The target is an ASCH domain-containing protein from Bacillales incertae sedis, possibly a single domain of it.

Target sequence: MPEFRCISIDQPYAYLIAVGAKTIEVRSWKTRHRGPLVIAATARSWSADTEEGTRLTLPGGIAVGIVDLVDVRPFLREDVEAAYMLEEDYEEGYFAWVLENARPIRPFPIRGQQGLYRCTFDPEYITPDELDALLVKETPSSGKSRSR

Starting minibinder sequence: MKFKFDLVFSGGQSEKQIYLTTIRLLAFMINQLEKNPDADEDQKRRYESIYNEAVRKYKKAAEEE

Predicted starting complex, target first:
Amino acid sequence: MPEFRCISIDQPYAYLIAVGAKTIEVRSWKTRHRGPLVIAATARSWSADTEEGTRLTLPGGIAVGIVDLVDVRPFLREDVEAAYMLEEDYEEGYFAWVLENARPIRPFPIRGQQGLYRCTFDPEYITPDELDALLVKETPSSGKSRSR
Amino acid sequence: MKFKFDLVFSGGQSEKQIYLTTIRLLAFMINQLEKNPDADEDQKRRYESIYNEAVRKYKKAAEEE
């Protein structure tokens, strides 16, 4: 089984990287690593409720995609949109990790770690639509009232 | 009136940033559903509801700055 370098990122940002929407990851530290980088969602899930009393969830604790890390350079104000940040959140002294060739994978359970760690598994590449179907969960917000 | 919009904060983000991220996430997801001829219309409507609520909250947060 191949070995990869891996990084943990909070949802929904891990999902957005895996589908190619977020192309800049911002970190206070840099690396010499280039090439394949596994994107793992941290244990923290993301959720939102609907008016209809359902909850949408993006789960954590899983690897969701592989990208190519092509550059690590100073984070610039013009990187803010690609990083999914606001103009007012820009700060000097951070690094932009430039990501390309996003490839969703079948969600694979992974124990996240700090920094840039190693993981070993056989990735199954899937489409963004398949990732969405596997990853986005819809559950009742108050589930007992619907079970009769 | 029973709108319940409950976002889990992550990374110490501002209220405005959380709503903008939700808007951009849902815009992407709705666009993907529109490209799929077999997409569930009820799913699209639910995503649009979340999107529209996030837009309202974002505009309110931006005006109060």

All structures and outcomes here come from computational prediction, and none is a laboratory measurement.

## Trial 1: Phe5Leu/Arg24Met

With Phe5Leu/Arg24Met, predicted binding is reduced, and the starting design is retained. Binder Arg24, in the first helix, had hydrogen-bonded to the backbone of target Glu81 and rested against target Tyr84, while the binder's loop residue Phe5 had no consistent partner. Methionine cannot donate that hydrogen bond, which may contribute. However, the variant cannot be placed reliably on the target, so its contacts are unknown and neither swap can be singled out.

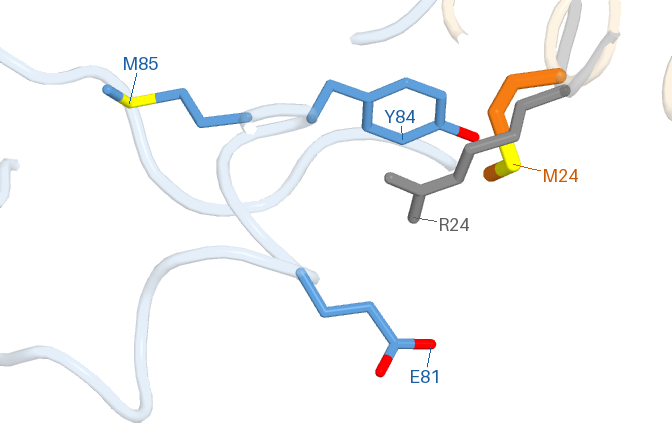
Arg24Met near target Glu81, Tyr84 and Met85, with the variant overlaid on the earlier pose (old side chain gray, new one orange, target residues blue). Throughout, dashed lines are the polar contacts of just the one model drawn; the description keeps to bonds found in a majority of the models.

## Trial 2: Thr21Val

Thr21Val is predicted to boost binding greatly and becomes the best design so far. In the binder's first helix, Thr21 lay against target Pro12 and Tyr13 and hydrogen-bonded to the latter. Valine gives up the bond but keeps the packing, and binder Leu25 now reaches target Leu58. Since valine has nearly threonine's shape, with a methyl replacing the hydroxyl, this site appears to favor a nonpolar surface over a hydrogen bond.

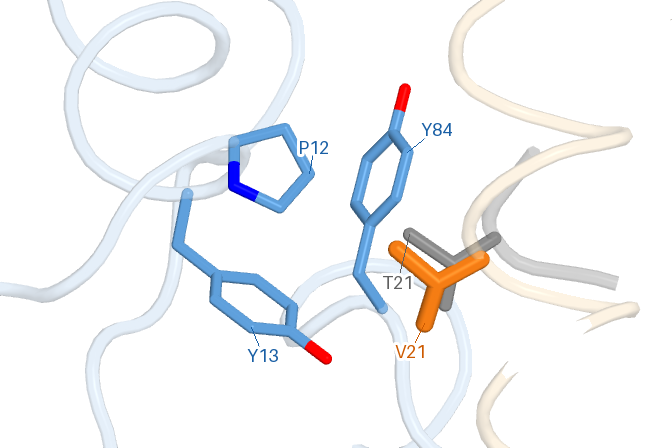
Thr21Val beside target Pro12, Tyr13 and Tyr84.

## Trial 3: Leu7Asp/Val8Gly/Gln32Arg

Predicted binding is improved by Leu7Asp/Val8Gly/Gln32Arg, and all three swaps are carried forward. None of the old residues had a lasting target contact. In the binder's N-terminal loop, Asp7 now forms a salt bridge with target Arg27, while Gly8 only grazes the surface. On the first helix, Arg32 pairs with target Asp129 and Asp132, lies against Pro128, and hydrogen-bonds to Tyr15 and the Pro128 backbone. Complementary charges plausibly help, but the swaps arrive together and the binder also repositions.

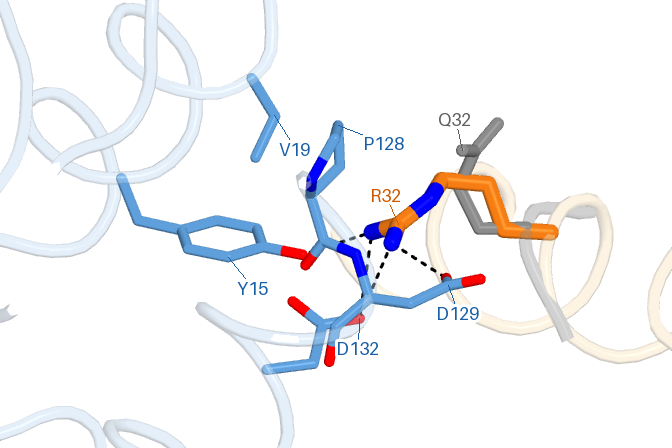
Gln32Arg with target Tyr15, Val19, Pro128, Asp129 and Asp132.

## Trial 4: Met1Gln

Met1Gln leaves predicted binding essentially unchanged and is not kept. The binder's terminal methionine touched target Glu91, whereas glutamine finds no regular partner. Elsewhere, binder Asp6 and Ser49 gain hydrogen bonds to the target's Ser28 backbone and Glu52, respectively. The terminal contact seems dispensable.

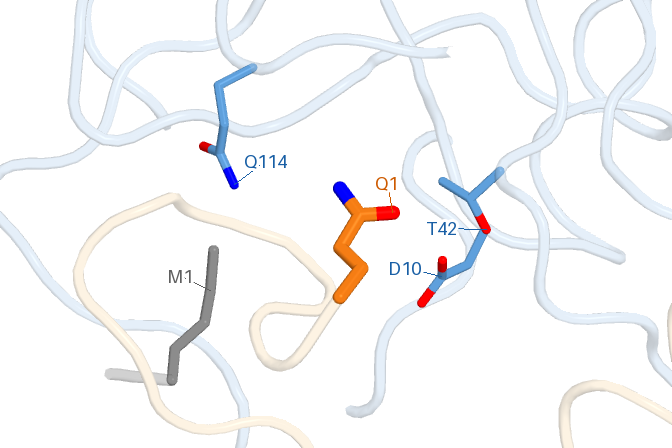
Met1Gln with target Asp10, Thr42 and Gln114, the old binder overlaid on the new pose.

## Trial 5: Ser10Ala/Ser49Glu

After Ser10Ala/Ser49Glu, predicted binding is about the same, so neither swap is adopted. The binder's loop residue Ser10 hydrogen-bonded to target Asp10, and alanine retains only the packing. In the second helix, Ser49 hardly reached the target, while the longer glutamate hydrogen-bonds to target Thr54. These polar contacts either matter little or offset each other.

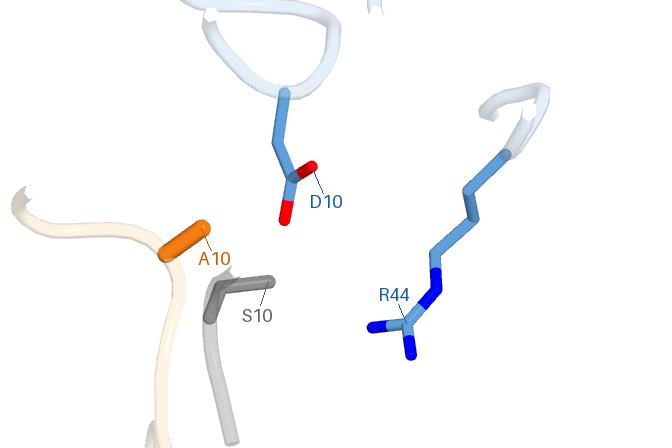
Ser10Ala next to target Asp10 and Arg44.

## Trial 6: Lys16Glu/Leu26Ile

Lys16Glu/Leu26Ile is predicted to diminish binding sharply and is discarded. Both sites lie in the binder's first helix. Lys16 had rested on target Leu86 and formed a salt bridge with Glu88, and Leu26 had met target Leu56. Neither replacement holds a contact. Binder Val21, Met29 and Arg32 also lose interactions, despite some gains elsewhere. Glutamate may be repelled by target Glu88, and isoleucine's branching may spoil the fit, but the effects cannot be separated.

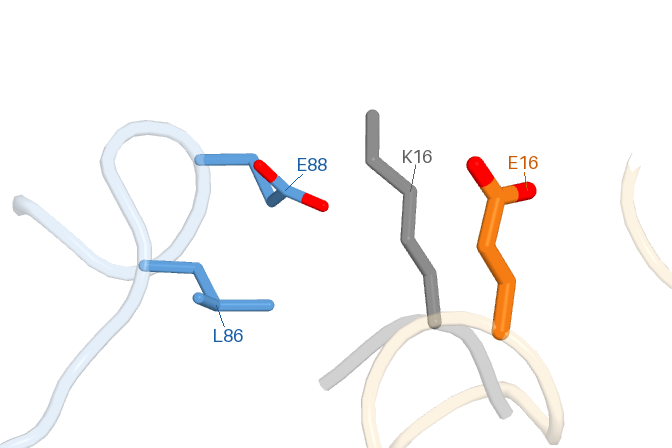
Lys16Glu near target Leu86 and Glu88.

## Trial 7: Ser49Glu/Ile50Val

With Ser49Glu/Ile50Val, predicted binding holds level, and the best design so far stands. In the binder's second helix, Glu49 again hydrogen-bonds to target Thr54, but also sits against the like-charged target Glu52. Shortening Ile50 to valine loses target Ala48 while preserving contact with Thr50 and Leu56. This patch seems to tolerate a smaller aliphatic side chain.

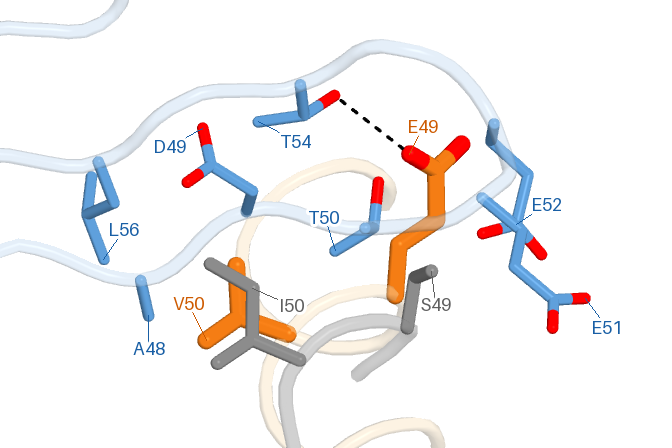
Ser49Glu/Ile50Val along target Ala48 through Glu52, Thr54 and Leu56.

## Trial 8: Phe5Tyr

Phe5Tyr makes no appreciable difference to predicted binding and is set aside. In the current pose, the binder's loop residue Phe5 rests on target Met85, which tyrosine only brushes. Meanwhile binder Phe9 settles against target Glu91 and Tyr94, suggesting that the loop can exchange one set of contacts for another.

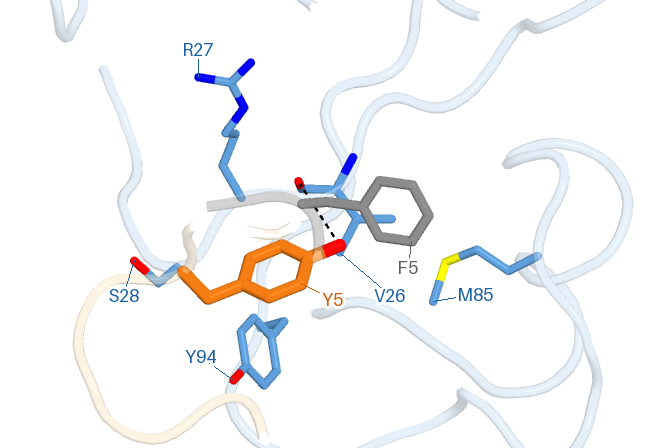
Phe5Tyr with target Arg27, Met85 and Tyr94, the old binder overlaid on the new pose.

## Trial 9: Asp7Leu/Arg32Lys/Arg56Asp

Predicted binding is practically unchanged by Asp7Leu/Arg32Lys/Arg56Asp, which is not carried forward. Leu7 gives up the loop's salt bridge to target Arg27. Lys32 keeps the links to target Tyr15 and Asp132 but loses Pro128 and Asp129. Binder position 56, in the second helix, stays unengaged with either charge, and binder Tyr58 gains target Leu86. The Asp7 bridge therefore looks nonessential, and lysine may supply enough positive charge at position 32.

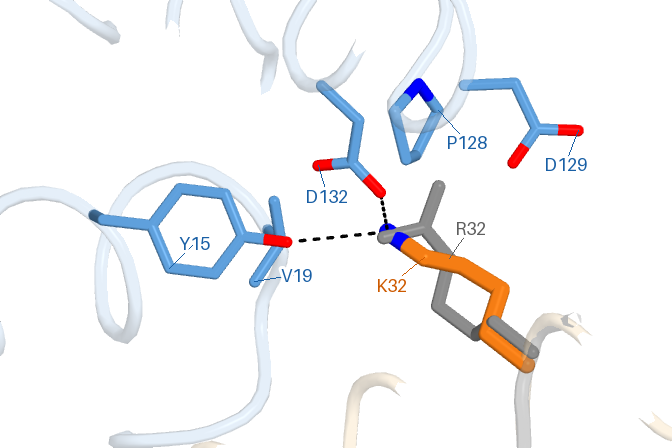
Arg32Lys with target Tyr15, Pro128, Asp129 and Asp132.

## Trial 10: Ile50Leu

For Ile50Leu, predicted binding stays roughly where it was, and isoleucine remains. Leucine preserves the second helix's contacts with target Ala48, Thr50 and Leu56 and extends to Asp49 and Thr54. Together with the valine variant, this suggests that moderate aliphatic bulk suffices here and that touching more residues need not help.

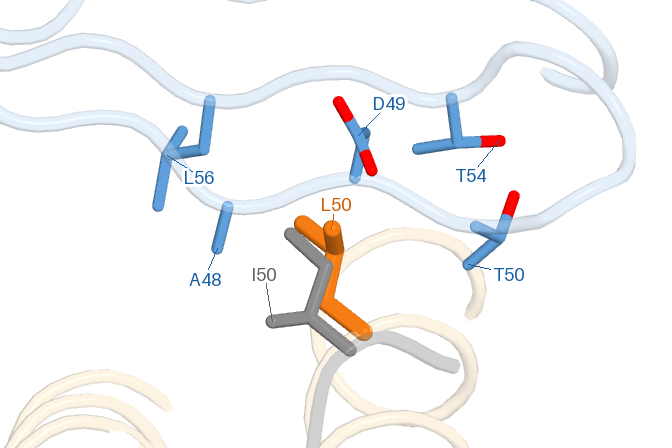
Ile50Leu against target Ala48, Asp49, Thr50, Thr54 and Leu56.

## Trial 11: Lys2Pro/Phe9Leu/Lys16Tyr

Predicted binding is strongly reduced with Lys2Pro/Phe9Leu/Lys16Tyr, and the variant is dropped. The binder's loop residues Lys2 and Phe9 made only glancing contacts, which disappear. Tyr16 still lies on target Leu86 but replaces the salt bridge to Glu88 with a hydrogen bond. Binder Met29 loses target Val136 and binder Arg32 loses its bond to the target backbone, although new contacts form elsewhere. As in trial 6, removing the positive charge at position 16 accompanies a large loss, but the loop swaps could also be responsible.

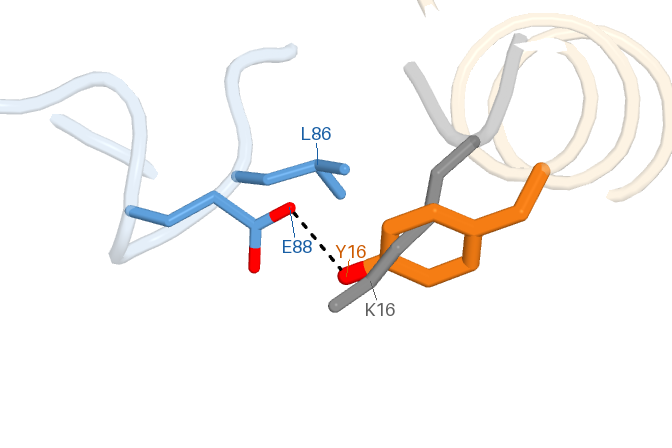
Lys16Tyr beside target Leu86 and Glu88.

## Trial 12: Val21Gly

Val21Gly is predicted to diminish binding severely, so valine stays. Without a side chain, position 21 scarcely reaches target Pro12 and Tyr13. The binder shifts, and its Gln13 loses a hydrogen bond to target Tyr13. Glycine probably leaves a gap and may also destabilize the helix. The results for threonine, valine and glycine all fit a site that favors being filled by a compact nonpolar group.

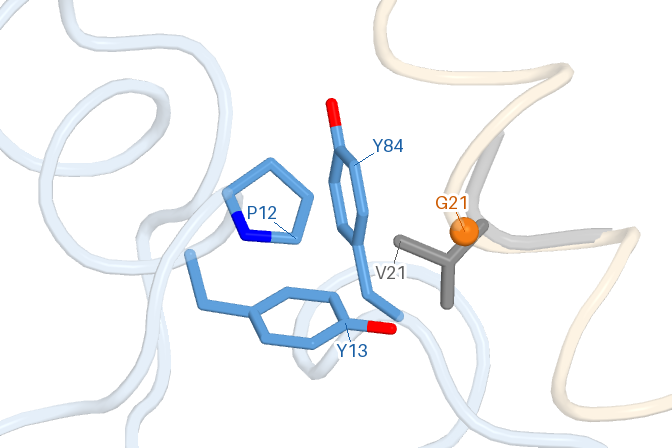
Val21Gly near target Pro12, Tyr13 and Tyr84.

## Trial 13: Leu20Tyr/Phe28Tyr

Leu20Tyr/Phe28Tyr is predicted to boost binding and becomes the best design so far. On the binder's first helix, Leu20 met only target Leu86, whereas Tyr20 spreads across Tyr84, Met85 and Leu86. Tyr28 keeps phenylalanine's contacts with target Val19 and Ala21 and adds Tyr15. Binder Thr22 also gains a hydrogen bond to target Trp46, and binder Tyr58 reaches target Leu86. Broader coverage of these largely nonpolar patches may explain the gain, though neither swap is tested alone.

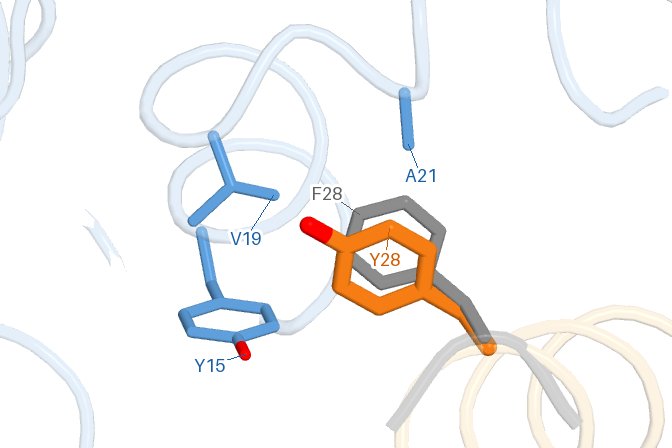
Phe28Tyr against target Tyr15, Val19 and Ala21.

## Trial 14: Asp6Ser/Phe9Asp/Ser49Glu

Asp6Ser/Phe9Asp/Ser49Glu has little effect on predicted binding and is not retained. In the binder's loop, Ser6 loses the backbone hydrogen bond that Asp6 made to target Arg27, and Asp9 abandons phenylalanine's packing on target Thr42 and Gln114. Position 49 trades a bond to the target's Glu51 backbone for one to Thr54. Tolerance of these losses suggests that the loop contacts contribute little.

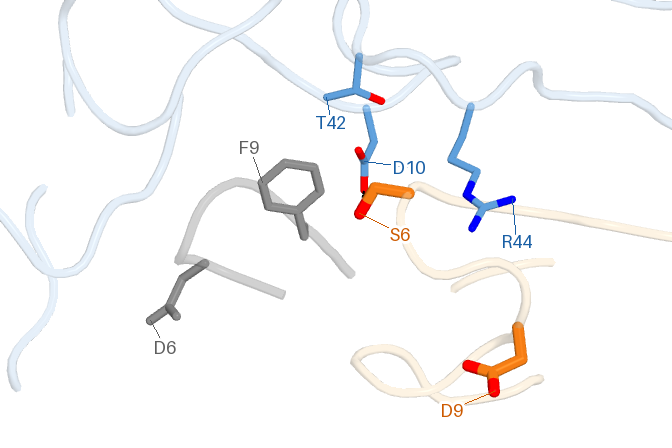
Asp6Ser/Phe9Asp with target Asp10, Thr42 and Arg44, the old binder overlaid on the new pose.

## Trial 15: Phe3Tyr/Phe9Tyr/Tyr58Phe

With Phe3Tyr/Phe9Tyr/Tyr58Phe, predicted binding is again essentially unchanged, and the best design so far stays. Tyr3 loses the loop's packing on target Asp89 and its backbone bond to target Tyr94. Tyr9 moves from target Thr42 and Gln114 to Tyr13 and Met85, and hydrogen-bonds to Asp89. Phe58 in the second helix still meets target Leu86, so a hydroxyl seems unnecessary there. Binder Thr22 loses its bond to target Trp46 without evident cost.

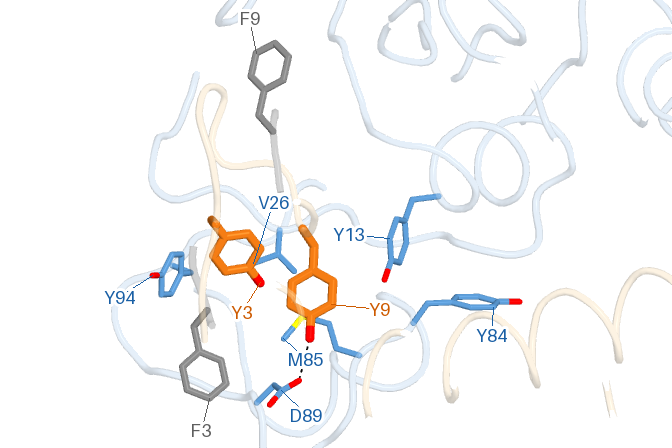
Phe3Tyr/Phe9Tyr with target Tyr13, Met85, Asp89 and Tyr94, the old binder overlaid on the new pose.

## Trial 16: Gln17Asn/Tyr20Leu

Predicted binding is reduced by Gln17Asn/Tyr20Leu, and both first-helix swaps are discarded. Asn17 settles on target Leu86, which glutamine only skimmed, but Leu20 gives up target Tyr84 and Met85. The binder moves, its Thr22 and Leu26 lose interactions with target Trp46, and its Leu25 loses target Leu58. The result supports a role for the ring at position 20, although Asn17 may share in the loss.

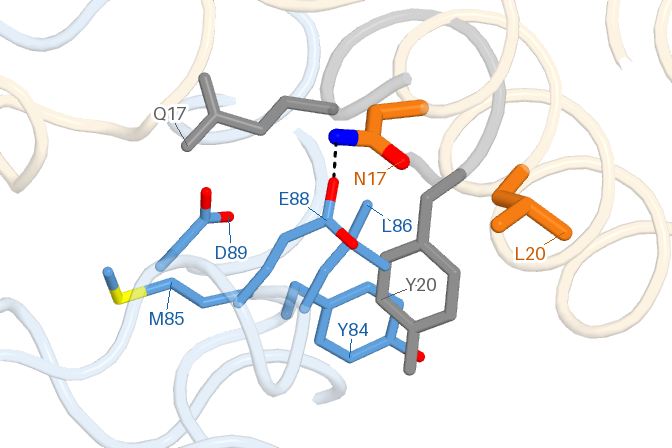
Gln17Asn/Tyr20Leu with target Tyr84, Met85, Leu86 and Asp89.

## Trial 17: Leu25Arg/Ser49Arg/Glu65Tyr

Leu25Arg/Ser49Arg/Glu65Tyr is predicted to diminish binding greatly and is not kept. Leu25, in the binder's first helix, nestled among target Pro12, Tyr15, Leu16, Trp46 and Leu58. Arginine loses Pro12 and Leu58, while binder Val21 and Thr22 pull away from target Pro12 and Trp46, respectively. Arg49 loses serine's bond to the target's Glu51 backbone, and the terminal Tyr65 removes a like-charge approach to target Glu88 without finding a partner. A charge in the hydrophobic pocket is the likeliest cause, though it is not isolated.

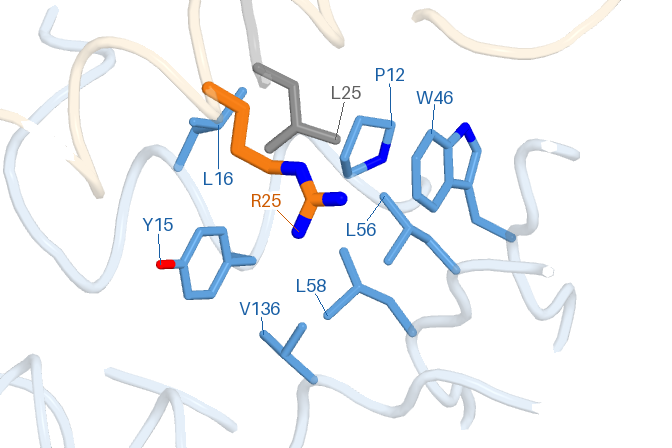
Leu25Arg among target Pro12, Tyr15, Leu16, Trp46 and Leu58.

## Best design and target preferences

The best design overall comes from trial 13 and carries Leu7Asp/Val8Gly/Leu20Tyr/Thr21Val/Phe28Tyr/Gln32Arg. Its interface is modelled with confidence, and its predicted binding is greatly improved over the start.

Final sequence: MKFKFDDGFSGGQSEKQIYYVTIRLLAYMINRLEKNPDADEDQKRRYESIYNEAVRKYKKAAEEE

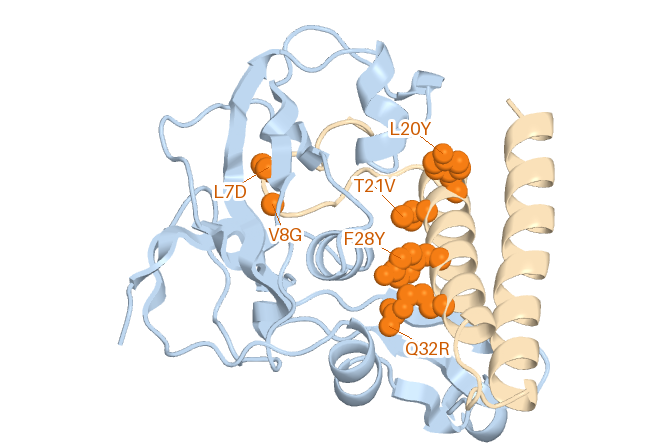
The final complex, with the target in pale blue, the binder in pale orange and the side chains that differ from the start as orange spheres.

The predictions favor an interface carried by the binder's first helix, with a nonpolar center. The clearest preference, supported by single swaps, is for valine at position 21 against target Pro12 and Tyr13. Evidence from combined swaps favors leucine at 25 in the adjoining hydrophobic pocket, tyrosine at 20 across target Tyr84 to Leu86, and tyrosine at 28 against target Tyr15, Val19 and Ala21.

On either side of this center, the predictions favor positive charges facing target acids: lysine at 16 for Glu88, and arginine or lysine at 32 near Asp132. Binder Arg24, which bonds to the target's Glu81 backbone, and binder Leu26, beside target Trp46, are prudent to retain, though neither is changed alone. In the second helix, position 50 accepts isoleucine, leucine or valine. Position 49 and much of the N-terminal loop tolerate changes without any predicted gain.

The predictions argue against glycine or threonine at binder position 21 and, less directly, against a charge at 25, loss of the positive charge at 16 and a smaller side chain at 20.